# Designing a minibinder against a carrier domain-containing protein

Target sequence: MERVEGLELIKETVVDCLDVDPDEVQPESRLIDDLGADSLDFIDIIFNLEKAFEVRLREGDLDFLSRLDLSNPEVAQGGYLTETAMKDLSPWLPELKNATAPVGVGKAFSMITIETLWLVVEEALKLAEA

Starting binder sequence: SPREELKSLLRRMYKAGPEEREALREEYIEVLKEAGGGELTEEQYRELFERRFERFRERMRKEEQQ

The two are predicted to dock like this:
């Protein structure tokens, strides 16, 4: 599946889940800050993407939510991401690369974009073809 | 289609009185649970409905003020 087709299906899914104007949904749109999602909305979006693309997004290295688990000291200490977690997440969260100070886990959630969703879905589609 | 059914239910709830709205809410939640594949709890689906209906009402108010 090509990026353009994948982004359109992601857009349709997000519009349905959040009841936002389709014109607000661009690859750089942040789910929380720009589109008004919360963590429950994000989980709902993930489940609906799994159905739409016929993939699993919560297995192994694709389990993005487990990478934001505050109870794991490898991910967060004192409510802030470790340097290791920041490096592991930065391929999915471009704004994390520009961070000059410790990033709170809640802030990391706010960096999730439509493009983030495509990158995760694209990886899942490649694994399903294997 | 579940998408069109959910949208129709929101429009009907927006215009409904309290008793009809309650019945429509339960119907919406059942359609949402069937579409969502059962990954959320009953309480989480109800929270999701409340947020979707609030967003819908806000959009309708803005359109009526134009």
């Amino acid at each position: 599946m090509e990026r353009v087709e994948g982004l359109e299906l992601i857009k349709e899914t997000v519009v349905d889940c959040l009841d936002v104007d389709p014109d607000e949904v661009q690859p750089e749109s942040r789910l929380i800050d720009d589109l008004g999602a919360d963590s429950l909305d994000f989980i709902d979006i993930i489940f609906n993407l799994e159905k739409a693309f016929e993939v699993r997004l919560r297995e192994g290295d694709l389990d993005f939510l487990s990478r934001l688990d505050l109870s794991n000291p490898e991910v967060a200490q004192g409510g802030y991401l470790t340097e290791t977690a920041m490096k592991d997440l930065s391929p999915w969260l471009p704004e994390l690369k520009n961070a000059t100070a410790p990033v709170g886990v809640g802030k990391a959630f706010s960096m999730i974009t439509i493009e983030t969703l495509w990158l995760v879905v694209e990886e899942a589609l490649k694994l399903a073809e294997a | 289609s579940p998408r069109e059914e959910l949208k129709s239910l929101l429009r009907r709830m927006y215009k409904a009185g309290p008793e009809e709205r309650e019945a429509l809410r339960e119907e919406y939640i059942e359609v949402l649970k069937e579409a969502g594949g059962g990954e959320l709890t009953e309480e989480q689906y109800r929270e999701l409905f409340e947020r979707r209906f609030e967003r819908f009402r806000e959009r309708m108010r803005k359109e009526e003020q134009q």

All structures and binding outcomes here are computed predictions, not measurements.

## R52A

Replacing binder Arg52 in helix 3 with alanine is predicted to be damaging. Neither design has a reliable placement on the target, so contacts cannot explain why. The starting design remains the template.

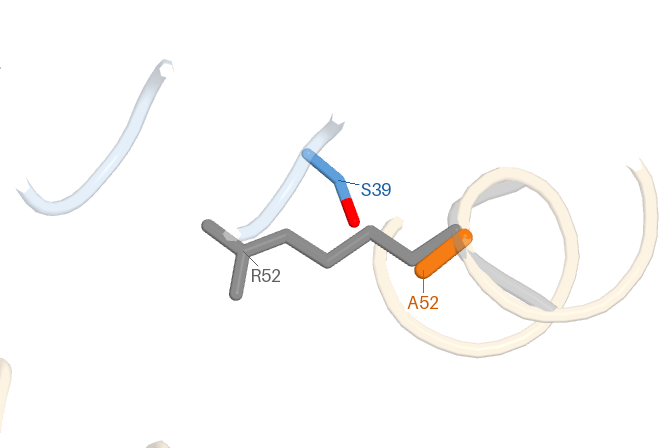
R52A near target Ser39, with the old binder overlaid on the new pose (old side chain gray, new orange, target blue). Throughout, dashed lines are the polar contacts of just the one model drawn; the description keeps to bonds found in a majority of the models.

## E39R+E47R

This variant is expected to be a stronger binder and becomes the template. A defined binding position now emerges. In the binder's loop, Arg39 forms a salt bridge with target Glu50, lies against target Phe47 and hydrogen-bonds to its backbone, despite the nearby positive charge of target Arg56. In helix 3, Arg47 touches target Leu40. Exchanging two acids for two bases plausibly suits this acidic target, though neither replacement can be credited alone.

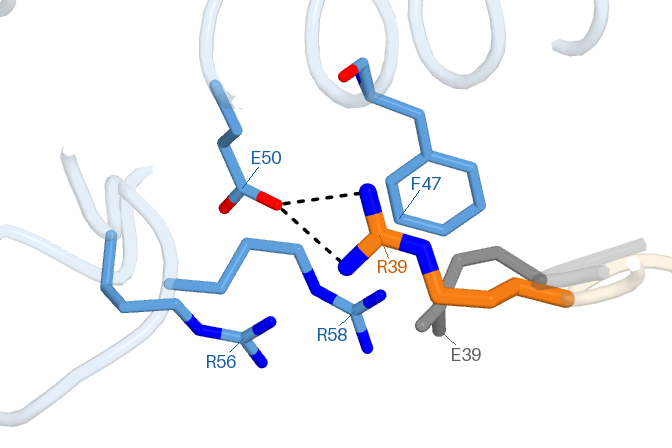
E39R with target Phe47, Glu50, Arg56 and Arg58.

## L40E

Glutamate at binder loop position 40 is predicted to be severely damaging. The original leucine rests on target Phe47, whereas the variant cannot be placed reliably. A charged group is probably a poor partner for that nonpolar ring.

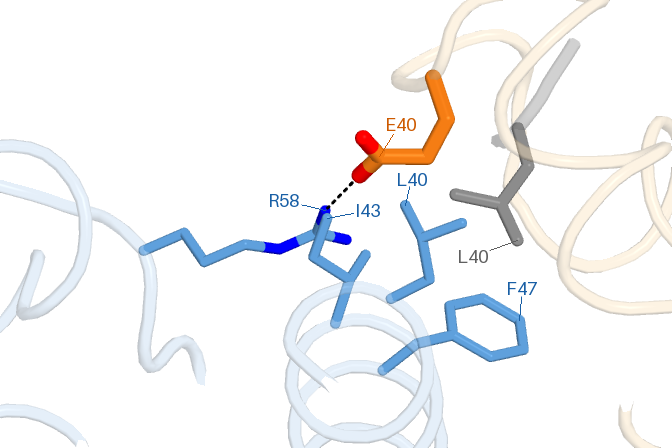
L40E with target Leu40, Ile43, Phe47 and Arg58.

## R39I+R47Y

A much weaker binder is expected from this pair. It removes the binder arginines that reach target Glu50, Phe47 and Leu40, and no dependable pose remains. Losing positive charge may contribute, but the two effects cannot be separated.

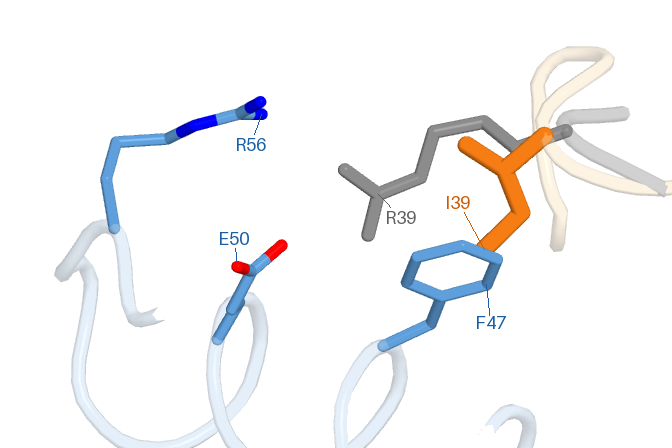
R39I overlaid on the template's pose, with target Phe47, Glu50 and Arg56.

## R39N+R47W

Asparagine and tryptophan at the same binder positions are predicted to be highly damaging. The placement again becomes uncertain. Asparagine is polar but short and neutral, so it cannot reproduce the salt bridge to target Glu50; tryptophan's bulk may also matter. The template keeps both arginines.

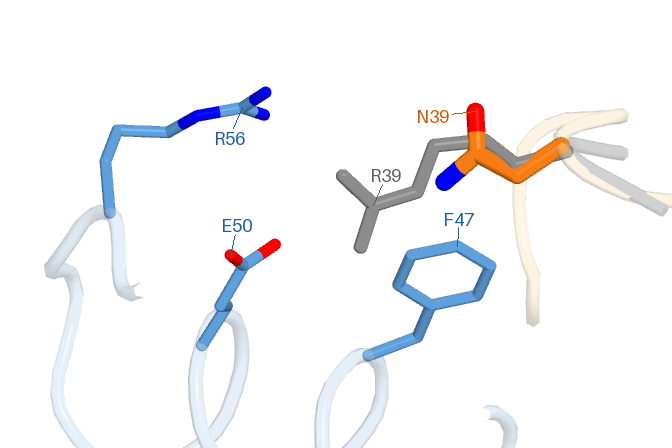
R39N overlaid on the template's pose, with target Phe47, Glu50 and Arg56.

## A35I+G37E

These replacements are predicted to be strongly advantageous, and both enter the template. In helix 2, Ala35 offers only a backbone hydrogen bond to target Lys51, while the larger Ile35 lies against target Phe47 and Asn48. In the loop, Gly37 has no consistent partner, but Glu37 forms salt bridges with target Lys51 and Arg56.

Elsewhere, binder Lys7 and Arg59 gain contacts with target Asp16 and Asp19, respectively. Together, the replacements appear to match local chemistry: a nonpolar side chain beside a ring, and an acid beside a positive patch on an otherwise acidic protein.

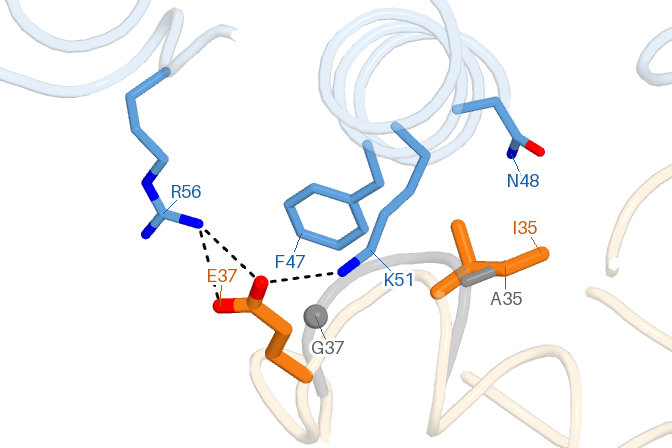
A35I+G37E with target Phe47, Asn48, Lys51 and Arg56, the old binder overlaid on the new pose.

## P2Y

With tyrosine near the start of helix 1, the variant is expected to be a stronger binder and becomes the template. Binder Pro2 has no lasting contact, whereas Tyr2 reaches target Lys51. An aromatic ring can lie along a lysine's hydrocarbon stem, which may outweigh the loss of contact between binder Arg47 and target Leu40.

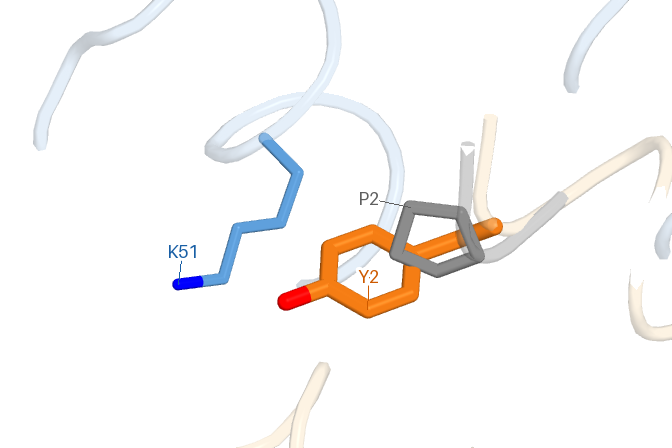
P2Y with target Lys51.

## L48A

Shortening binder Leu48 in helix 3 is predicted to be very damaging. Leucine fits against target Leu40 and Asp44; with alanine, the binder has no convincing placement. A single methyl group probably cannot fill that space.

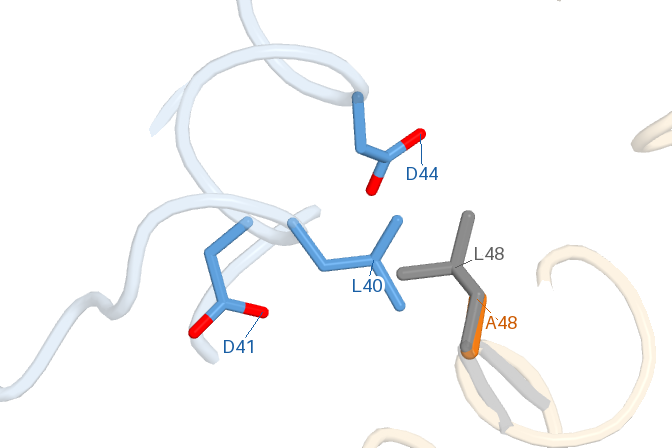
L48A overlaid on the template's pose, with target Leu40, Asp41 and Asp44.

## Y2L+R39F

This combination is expected to give a weaker binder and is not kept. Binder Leu2 loses the tyrosine's contact with target Lys51. Binder Phe39 touches target Ile43 and Phe47 but gives up the salt bridge to Glu50.

Nearby, binder Leu40 leaves target Phe47, while binder Glu37 meets that ring and approaches the like-charged target Glu50. Binder Arg3 gains a hydrogen bond to target Thr13. The gains apparently fail to offset the losses, and either replacement could be responsible.

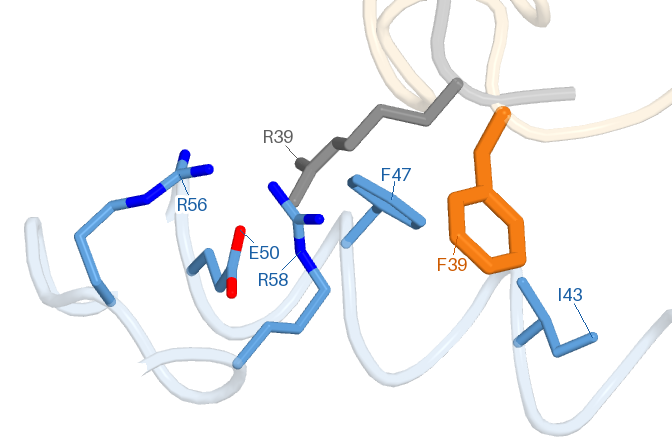
R39F with target Ile43, Phe47, Glu50, Arg56 and Arg58.

## R3P

Proline at position 3 of helix 1 is predicted to be advantageous and is carried forward. Binder Arg3 forms salt bridges with target Glu12 and Asp16, whereas Pro3 only grazes Asp16. Binder Arg47 also regains target Leu40. These contacts do not readily explain an improvement. Proline is often well accommodated in a helix's first turn, so local shape may contribute.

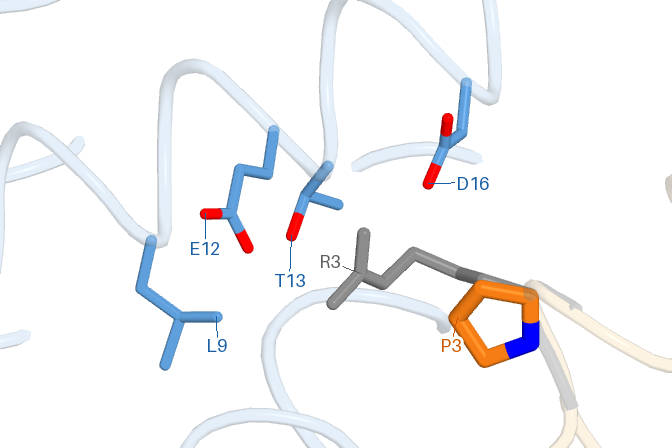
R3P with target Leu9, Glu12, Thr13 and Asp16.

## R52Y

The variant with tyrosine at position 52 is expected to be a far weaker binder. In the template, binder Arg52 lies against target Cys17 and pairs with target Asp44. Tyrosine leaves the pose unresolved, plausibly because a rigid, neutral ring cannot replace a flexible, positive side chain.

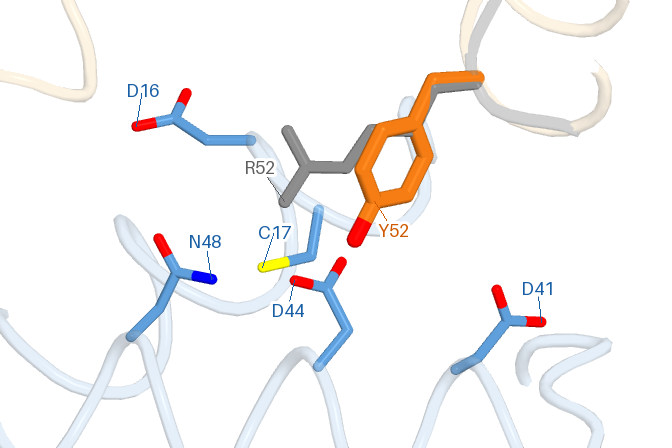
R52Y overlaid on the template's pose, with target Asp16, Cys17, Asp41, Asp44 and Asn48.

## L48Y+R59K

Together, these helix 3 replacements are predicted to be severely damaging. In the template, Leu48 contacts target Leu40 and Asp44, and Arg59 forms a salt bridge with target Asp19. The variant has no trustworthy pose. Since lysine preserves the charge, crowding by tyrosine is a reasonable suspicion, but neither change is tested alone.

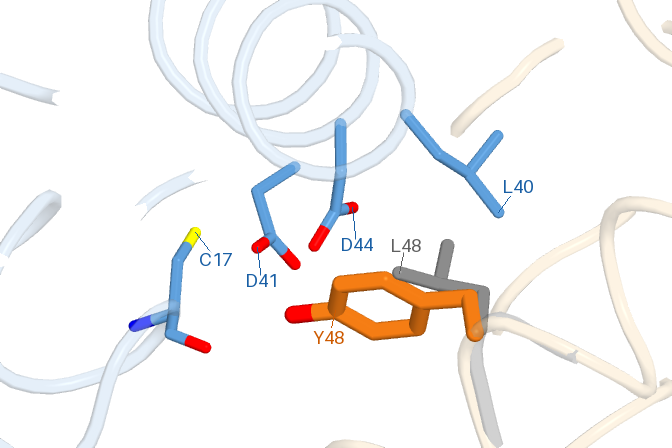
L48Y overlaid on the template's pose, with target Cys17, Leu40, Asp41 and Asp44.

## I35H+L40F

This pair is expected to make a much weaker binder. Binder His35 exchanges isoleucine's packing against target Phe47 and Asn48 for a hydrogen bond to Asn48 and contact with Lys51. Binder Phe40 retains target Leu40 and Phe47 and adds Ile43.

In helix 3, Leu48 gains target Asp41, while Arg52 and Arg55 hydrogen-bond to the target backbone at Cys17 and Leu18. However, binder Tyr2 leaves target Lys51, and binder Glu37 and Arg39 lose their salt bridges to target Arg56 and Glu50. New contacts seemingly do not compensate for disturbing this network.

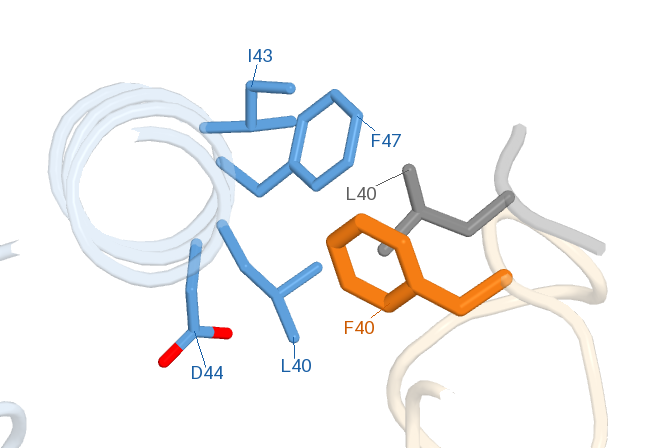
L40F with target Leu40, Ile43, Asp44 and Phe47.

## L40Y+R47W

Introducing these two aromatic residues is predicted to be highly damaging. In the template, binder Leu40 and Arg47 both touch target Leu40, and the binder's leucine also meets target Phe47. The variant cannot be positioned with confidence. One or both rings may be too bulky for this patch.

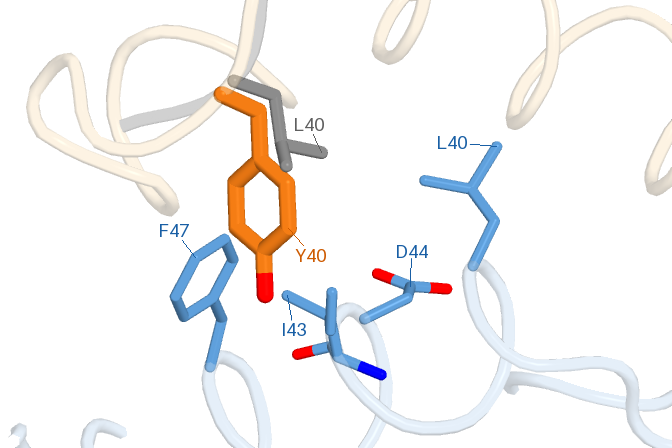
L40Y overlaid on the template's pose, with target Leu40, Ile43, Asp44 and Phe47.

## R52I

Isoleucine at binder position 52 is expected to yield a far weaker binder. It still touches target Asp44, but lacks arginine's salt bridge and its contact with target Cys17. The pose shifts: binder Leu40 and Leu48 gain target Ile43, and Leu48 also reaches target Phe47. Meanwhile, binder Lys7 and Glu37 lose salt bridges to target Asp16 and Lys51, and binder Ile35 leaves target Asn48.

Alanine, tyrosine and isoleucine all fall short here, suggesting that arginine's charge and reach matter.

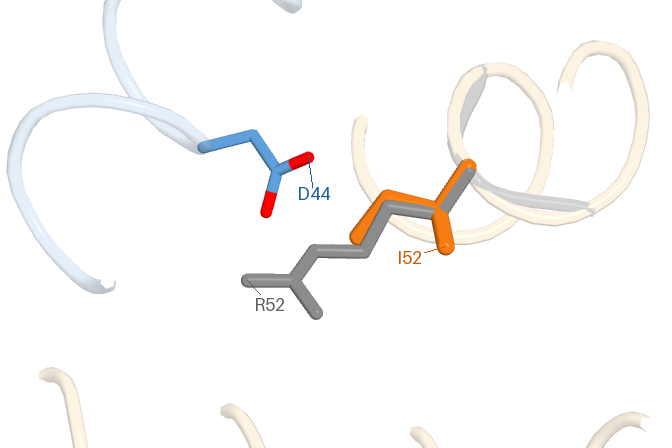
R52I with target Asp44, the old binder overlaid on the new pose.

## K7Y

This helix 1 replacement is predicted to be very damaging, so the template stands. Binder Lys7 pairs with target Asp16, whereas Tyr7 meets target Asp38 and Leu40 in a different binding arrangement. The lysine's salt bridge may help orient the binder.

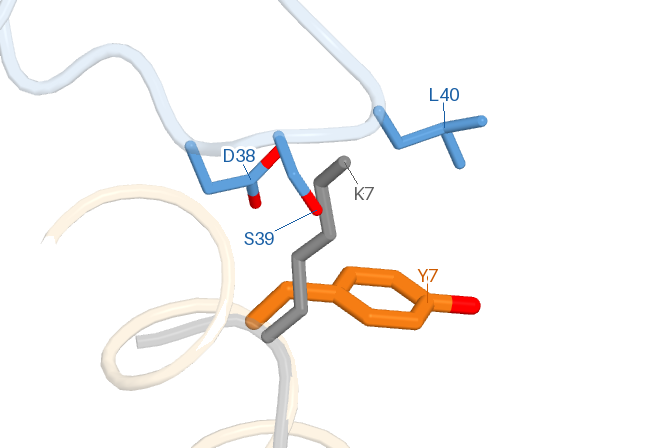
K7Y with target Asp38, Ser39 and Leu40, the old binder overlaid on the new pose.

## The final design and what the predictions favor

The best design carries P2Y+R3P+A35I+G37E+E39R+E47R. It has a confidently modelled interface and is expected to be a much stronger binder than the starting design.

Final sequence: SYPEELKSLLRRMYKAGPEEREALREEYIEVLKEIGEGRLTEEQYRRLFERRFERFRERMRKEEQQ

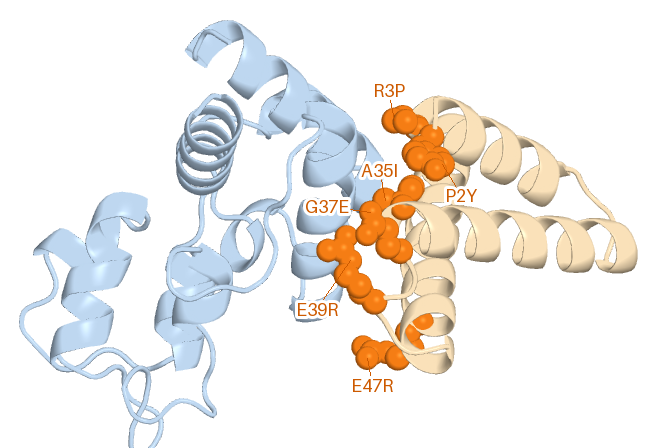
The final complex, with the target pale blue, the binder pale orange and side chains that differ from the start as orange spheres.

The predictions favor medium-sized aliphatic side chains against the target's Leu40 and Phe47 patch, supplied by binder Ile35, Leu40 and Leu48. Binder Gln44 and Arg47 add contacts with target Leu40.

Around that patch, they favor locally matched charges. Helix 3 presents Arg51 to target Asp38 and Asp41, Arg52 to Asp44, Arg55 to Asp41, and Arg59 to Asp19, although Arg51 and Arg55 are never varied. Binder Lys7 and Arg39 pair with target Asp16 and Glu50, while binder Glu37 meets target Lys51 and Arg56. At the start of helix 1, tyrosine at position 2 and proline at position 3 are preferred.

The predictions disfavor removing the binder's positive charge at 7 or 52, placing an acid at 40, or shrinking Leu48. Aromatic residues at 39, 40, 47 or 48 also look risky, though that evidence comes only from paired replacements.